The binder covered a largely helical surface of the target, a phage protein, where a run of glutamates lay among isoleucine, phenylalanine and lysine side chains, bordered by a short loop and the C-terminal tail. The binder was an antibody Fv, with its heavy chain (HC) and light chain (LC) each numbered sequentially. All structures and binding outcomes here were computed, with no experimental measurements behind them.

Target sequence: MISPIILSSINQNLKEIERNELLETNIESGDYGLALSESDVKDIINSRDNTLKGYGRIELDIKVTKQLIENIYTSQYTNVDNYLEAINDMQEIFYYLKNETDDKICDDEVIEILGEFYEKFSGNMDNVRGEADEFAKKFKFGEV

Starting design: VH: QITLKESGPTLVKPTQTLTLTCTVSGFSLTTVLVHWIRQPPGKALEWLGVITYNDEKYYNAAFMSRLTITKDNSKNQVVLTMNNMDPVDTATYYCARTSYASDALGYWGQGTLVTVSS VL: DIQMTQSPSSLSASVGDRVTITCKASQDISDNLAWYQQKPGKAPKLLIYDASYLQTGVPDRFSGSGYGTDFTFTISSLQPEDIATYFCQQDHSYPYTFGQGTKLEIK

In silico complex, binder last:
Amino acid sequence: MISPIILSSINQNLKEIERNELLETNIESGDYGLALSESDVKDIINSRDNTLKGYGRIELDIKVTKQLIENIYTSQYTNVDNYLEAINDMQEIFYYLKNETDDKICDDEVIEILGEFYEKFSGNMDNVRGEADEFAKKFKFGEV
Amino acid sequence: QITLKESGPTLVKPTQTLTLTCTVSGFSLTTVLVHWIRQPPGKALEWLGVITYNDEKYYNAAFMSRLTITKDNSKNQVVLTMNNMDPVDTATYYCARTSYASDALGYWGQGTLVTVSS
Amino acid sequence: DIQMTQSPSSLSASVGDRVTITCKASQDISDNLAWYQQKPGKAPKLLIYDASYLQTGVPDRFSGSGYGTDFTFTISSLQPEDIATYFCQQDHSYPYTFGQGTKLEIK
């Protein structure tokens, strides 16, 4: 049985690691004129945690979110006005696809799929959601 | 990194059966379609056929009496078999996969030249 | 089968020129048209999909347009590395069919 003090210290350390990993994306995204504030990072982590909870998923790091952020800030369709929203939406759609495909597609491939959708639809997240839904339907029914 | 690579014999005698293997990396064969295309020297590309997510096959009618496409998802391999080869079948053979966002052929193997001669 | 007819079959242009290649389908293919570049001894490279969408990593001097049966491919300012043969291809229905190609040379 883990003591409450040890468990609390582990949880705080994990949260600080995740925060630092997301803030580190500012090093490269700054070359694109994009940055995440402390408040933005908190919002992204909370949004991811709520999505994971909704699917009954547990993840011990933030690598998926970090990779999604990298695809988003390197895109010509991302600007200061849509950056945070695109991140939160892409996280949600990522786990939607993982859930709908029963985890049969690895994380790196789902990230690539969503990157292609983002570019096809010029960063329009409603259209990306629609394309992801159609992809999942085809996958589930084995359609071409 | 997404890759496709064709492998098999480069010289085949008339009437023999050609077998080419496309080995893929960086993606699952359950998420994209894989096509076979050939290009006779100095000529246009010719579509041979496709294998789908769920192992359905569609072949160009000009070749379908002697053409078979199969795949093994766990081995990351798609196999082309073409019976009764003839010197007119001399061509560079490519495997290619669709993009995630369209049916266009976004990724190609380097191709392998197959020469059919006595 | 859907026939794809390209024009011209060959083209010679100077660096910096605007280059236009056309492709005509024998029947309506909507926007289901792709453009490829092929250099000698190399596999085709996808440039444009769904008539007008630029493939990732392709320079924006390449563009495409059209719908139905008539399609246009454009290089806005020709570069030396653009020496290649260019093909259109329909992905509307099987069998997929390719144009005969346009060989592009630098003057």

At the start, HC Tyr100 and Ala101 in CDR-H3 lay along the target helix running from Glu109 to Lys120. CDR-H1 met the Glu109 end, the light chain met the Lys120 end, and CDR-H2 rested against the tail. Each trial was made on the best design so far, called the working design. Residues labelled HC or LC belong to the binder.

## Trial 1: HC Tyr53Leu

Computationally, the binder carrying HC Tyr53Leu bound comparably to the starting design. The CDR-H2 tyrosine had rested against target Glu143 and Val144, whereas leucine touched Gly142. HC Asn54 lost its hydrogen bond to that glycine's backbone, and HC Ala101 stopped packing against target Glu116. These particular contacts appeared dispensable, but the replacement offered no advantage and was not kept.

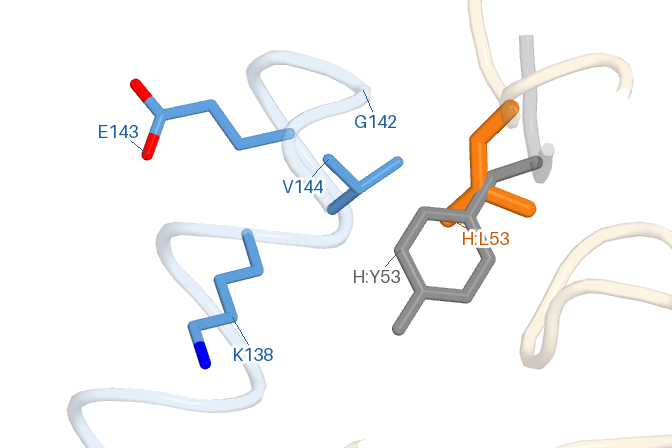
HC Tyr53Leu, with the old side chain in gray, the new one in orange, and target Lys138, Gly142, Glu143 and Val144 in blue. Only one of the repeated predictions is pictured each time, with dashes for its possible hydrogen bonds; the discussion ignores those that don't recur across predictions.

## Trial 2: HC Thr30Ile

The predicted effect of HC Thr30Ile was an increase in binding. Threonine at this CDR-H1 position had only grazed target Phe139, while isoleucine packed against it. A larger, nonpolar side chain suits an aromatic neighbor, which probably outweighed the packing lost between HC Tyr53 and target Glu143 and Val144, and between HC Ala101 and target Glu116. This variant became the working design.

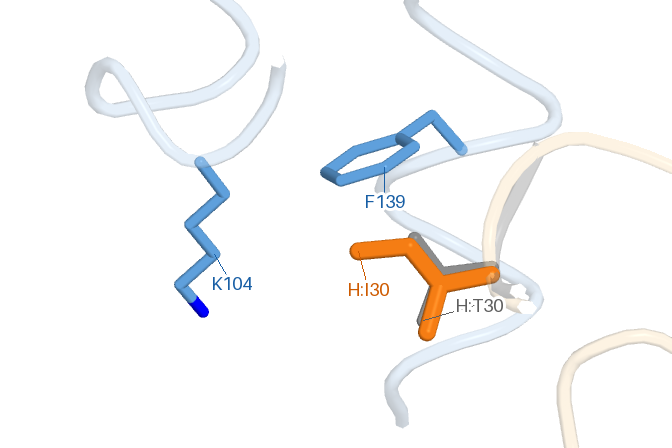
HC Thr30Ile beside target Lys104 and Phe139.

## Trial 3: HC Tyr100Arg

In the modelled complex, the HC Tyr100Arg variant bound far less favorably than the working design. The tyrosine had stretched across target Glu109, Glu112, Ile113 and Glu116, hydrogen bonding to Glu109 and, through its own backbone, to Glu116. A positive charge might seem well matched to three glutamates, but the variant could not be placed reliably on the target. Loss of the ring's broad fit was a plausible cause, and tyrosine stayed.

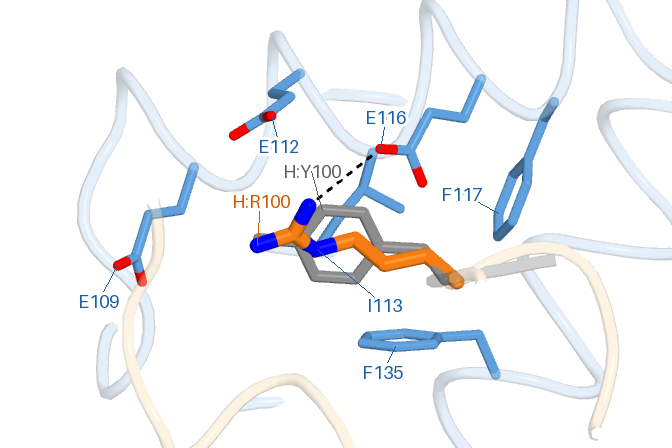
HC Tyr100Arg with target Glu109, Glu112, Ile113 and Glu116.

## Trial 4: HC Tyr100Phe

Predicted binding after HC Tyr100Phe was far worse than that of the working design. Phenylalanine kept the ring and removed only the hydroxyl, which suggested that the hydrogen bond to target Glu109 mattered greatly. No dependable bound arrangement emerged, so the ring's new contacts were unknown. The replacement was dropped.

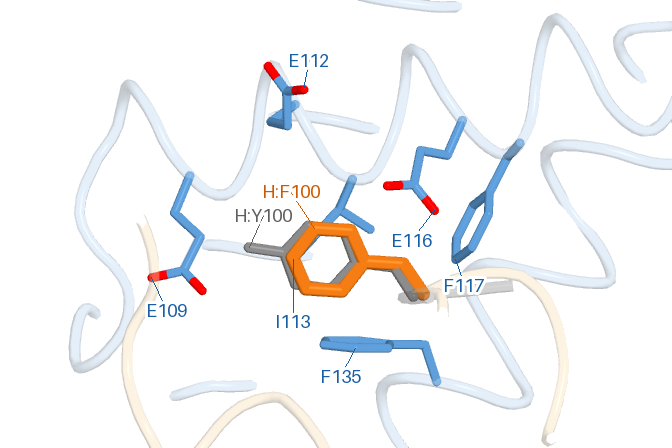
HC Tyr100Phe near target Glu109, Glu112, Ile113 and Glu116.

## Trial 5: LC Tyr53Glu

For the LC Tyr53Glu variant, computed affinity fell relative to the working design. This CDR-L2 tyrosine had lain against target Lys120, but glutamate found no lasting partner. The lysine also lost its packing with LC Tyr49 and its salt bridge with LC Asp50, while HC Tyr53 shifted from target Gly142 to Lys138. The ring may have held the lysine's hydrocarbon stem in position, a job poorly suited to a second acid near LC Asp50. Tyrosine was retained.

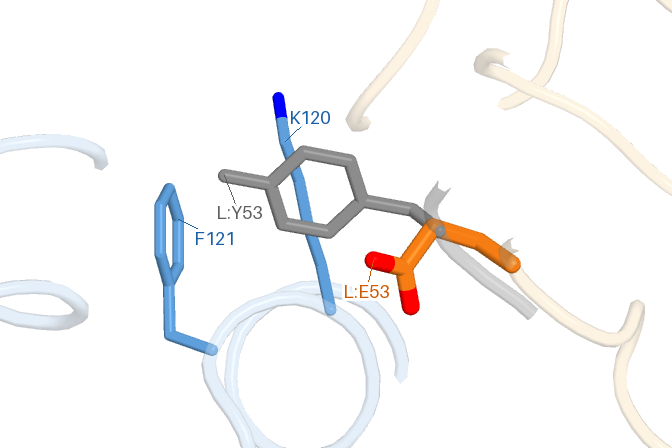
LC Tyr53Glu beside target Lys120 and Phe121.

## Trial 6: HC Ala101Lys

The HC Ala101Lys variant was expected to bind far less tightly than the working design. Alanine had nestled against target Phe117 and Lys120, with its backbone hydrogen bonded to the latter. The variant's position on the target was too uncertain to assign contacts, though crowding and repulsion from target Lys120 were both reasonable explanations. Alanine stayed.

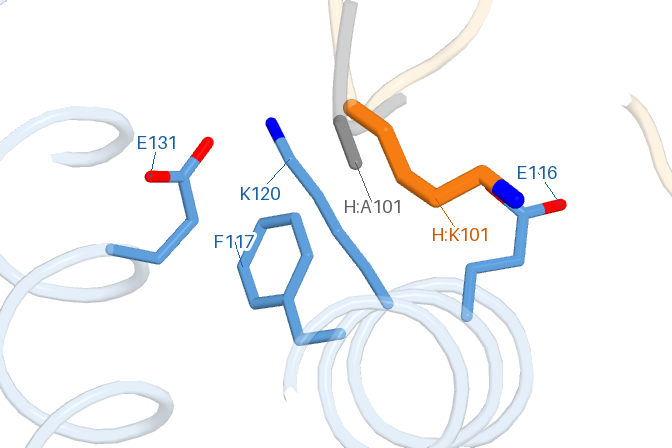
HC Ala101Lys among target Glu116, Phe117, Lys120 and Glu131.

## Trial 7: HC Tyr53Met

Computationally, the binder carrying HC Tyr53Met bound more favorably than the working design. The tyrosine, by then resting on target Gly142, gave way to a methionine lying against target Lys138. Its flexible, unbranched chain may have followed the lysine's stem better than tyrosine or leucine could, although leucine had been tried on an earlier design. The gain came despite HC Asp103 approaching the like-charged target Glu143. The working design now carried HC Thr30Ile + Tyr53Met.

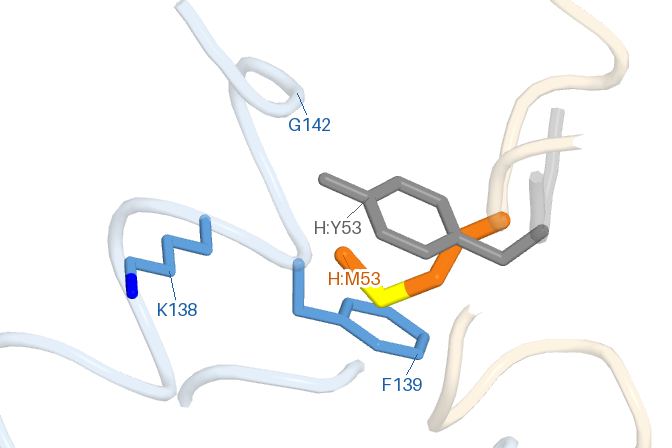
HC Tyr53Met with target Lys138, Phe139 and Gly142.

## Trial 8: HC Ala101Leu

The predicted effect of HC Ala101Leu was a large decrease in binding. Leucine kept alanine's packing against target Phe117 and Lys120 and also reached Glu116 and Glu131. However, the backbone hydrogen bonds to target Glu116 and Lys120 disappeared, and HC Tyr100 lost touch with target Glu112. The extra bulk probably pushed the loop's backbone off the helix. Neither the added packing nor the separation of HC Asp103 from target Glu143 compensated, and the replacement was dropped.

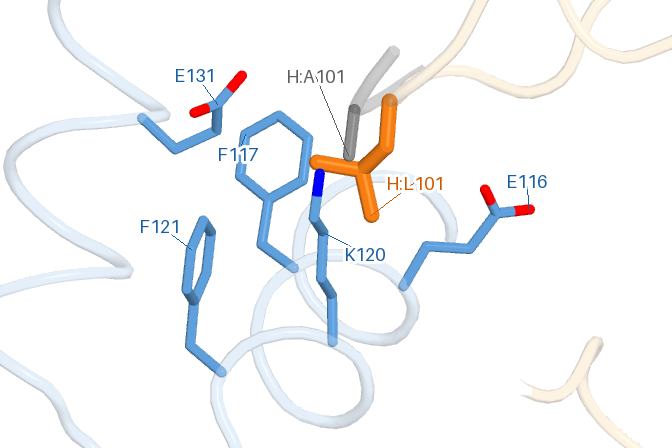
HC Ala101Leu among target Glu116, Phe117, Lys120, Phe121 and Glu131.

## Trial 9: HC Ser99Leu

In the modelled complex, the HC Ser99Leu variant bound more favorably than the working design. Serine at this CDR-H3 position had scarcely reached target Glu116, whereas leucine packed against it. HC Ala101 also gained packing with that glutamate while giving up its packing with target Lys120. Glutamate has nonpolar carbons behind its charged tip, and covering them likely accounted for the gain. The replacement joined the working design.

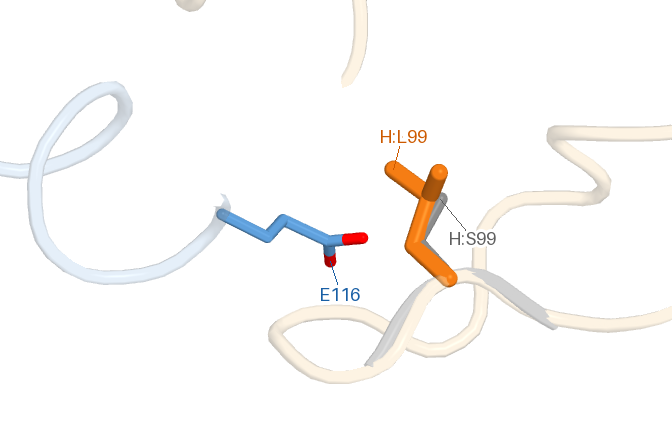
HC Ser99Leu beside target Glu116.

## Trial 10: HC Leu99Tyr

Predicted binding after HC Leu99Tyr was worse than that of the working design. Tyrosine still touched target Glu116, and HC Met53 gained contact with target Phe139. But packing was lost between HC Ala101 and target Glu116, and between LC Tyr49 and target Lys120. The larger, rigid ring may have unsettled the neighboring contacts, and leucine was retained.

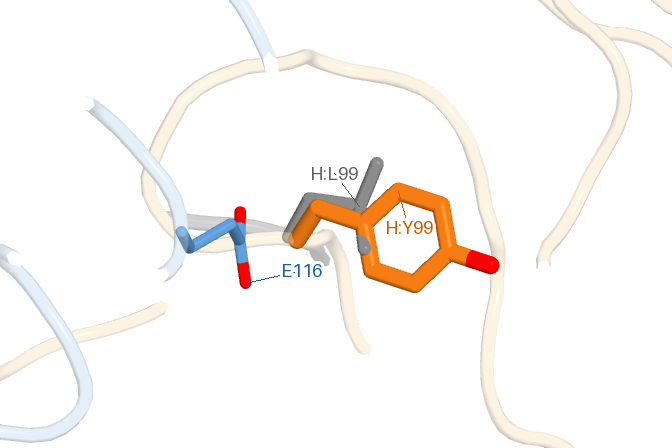
HC Leu99Tyr beside target Glu116.

## Trial 11: HC Tyr100Lys

For the HC Tyr100Lys variant, computed affinity fell sharply relative to the working design. The replacement removed the ring that spanned the target helix and the hydroxyl that bonded to target Glu109, and no trustworthy placement resulted. A flexible, positively charged chain apparently could not stand in for them, even among acids. The working design was unchanged.

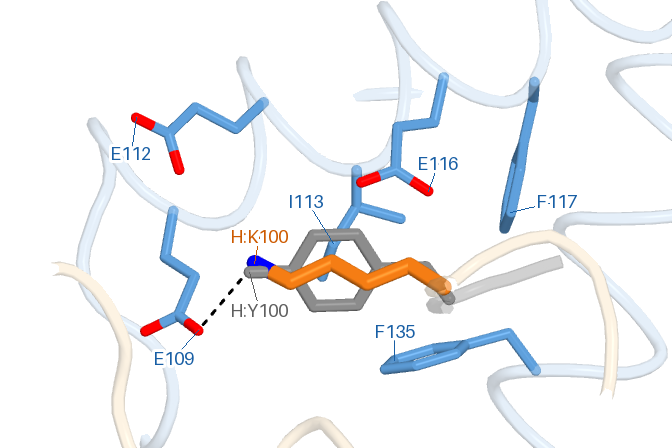
HC Tyr100Lys with target Glu109, Glu112, Ile113 and Glu116.

## Trial 12: HC Tyr100Arg

The HC Tyr100Arg variant, this time with HC Met53 and Leu99 present, was expected to bind less tightly than the working design. Arginine formed salt bridges with target Glu109, Glu112 and Glu116 and packed against Ile113. HC Ile30, Thr31 and Met53 also gained contacts with target Ile105, Ile113 and Phe139, respectively.

Against this, target Glu116 lost its hydrogen bonds to the backbone at HC positions 100 and 101, and its packing with HC positions 99 to 101. The setback was smaller than in trial 3, but charge pairing seemed to be worth less than the loop's close fit. Tyrosine stayed.

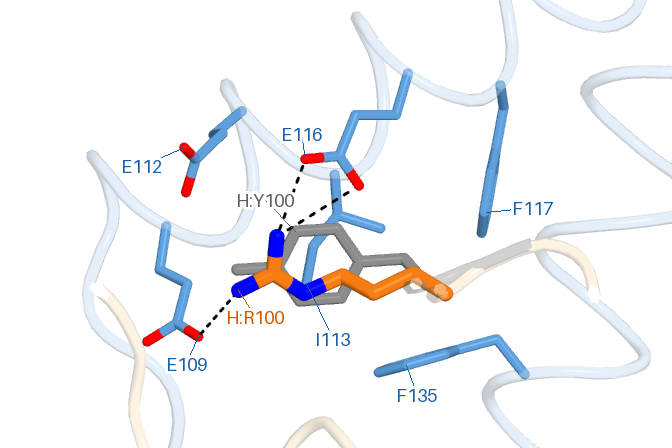
HC Tyr100Arg near target Glu109, Glu112, Ile113 and Glu116.

## Trial 13: LC Tyr94His

Computationally, the binder carrying LC Tyr94His bound comparably to the working design. Neither side chain at this CDR-L3 position made persistent contact with the target, which fitted the neutral result. HC Ala101 lost its packing against target Glu116 without evident cost. The replacement was not carried forward.

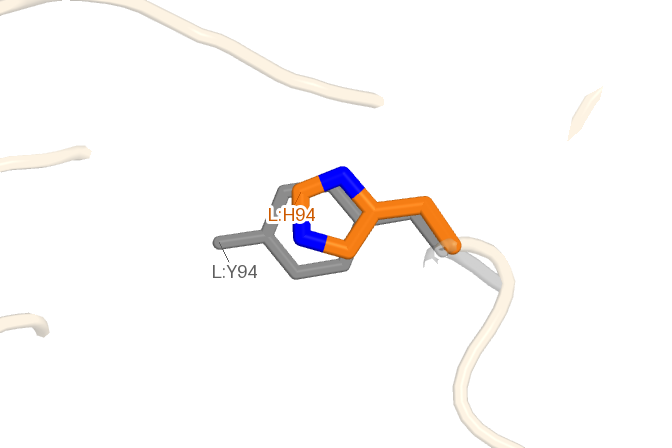
LC Tyr94His, with no target residue near enough to be drawn.

## Trial 14: HC Thr31Ser

HC Thr31Ser produced essentially no change in predicted binding. Serine preserved this CDR-H1 position's hydrogen bond to target Glu109 but lost threonine's packing against target Ile105, Glu109 and Phe135. Meanwhile, HC Met53 reached target Phe135 and HC Thr52 reached target Glu143. Either the hydroxyl was the main contribution or the new contacts offset the loss. Threonine was kept.

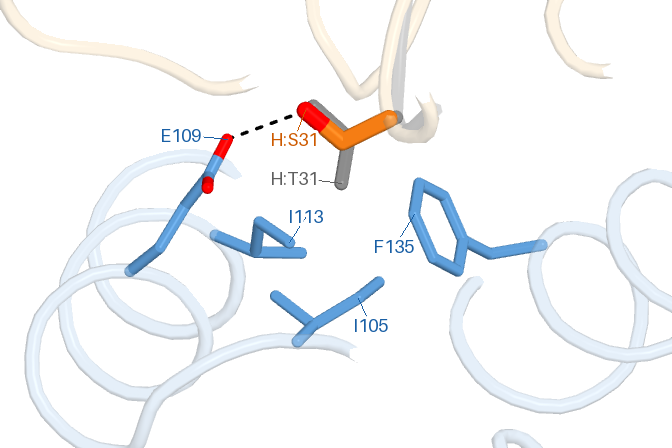
HC Thr31Ser with target Ile105, Glu109, Ile113 and Phe135.

## The final design and the target's preferences

The best design overall carried HC Thr30Ile + Tyr53Met + Ser99Leu. It was predicted to bind far better than the start, and its interface was modelled with confidence.

Final design: VH: QITLKESGPTLVKPTQTLTLTCTVSGFSLITVLVHWIRQPPGKALEWLGVITMNDEKYYNAAFMSRLTITKDNSKNQVVLTMNNMDPVDTATYYCARTLYASDALGYWGQGTLVTVSS VL: DIQMTQSPSSLSASVGDRVTITCKASQDISDNLAWYQQKPGKAPKLLIYDASYLQTGVPDRFSGSGYGTDFTFTISSLQPEDIATYFCQQDHSYPYTFGQGTKLEIK

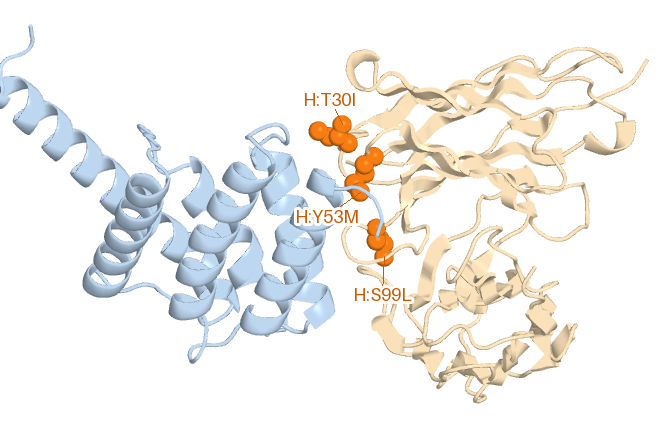
The final complex, with the target in pale blue, the binder in pale orange, and the side chains of HC Thr30Ile + Tyr53Met + Ser99Leu as orange spheres.

The predictions favored an interface carried by CDR-H3, with its backbone close enough to hydrogen bond to target Glu116 and Lys120. Among the residues tried, this called for tyrosine at HC 100, with its hydroxyl on target Glu109, and the small alanine at HC 101. Around that core they favored medium-sized nonpolar side chains: HC Ile30 against target Phe139 and Lys104, HC Met53 against target Lys138, and HC Leu99 against target Glu116. Either threonine or serine served at HC 31, and target Lys120 was best held by LC Tyr49, Asp50 and Tyr53 together.

The predictions argued against removing the hydroxyl at HC 100, adding bulk at HC 101, or placing tyrosine at HC 99. They also disfavored trading a well-packed tyrosine for a complementary charge, whether a base at HC 100 or an acid at LC 53.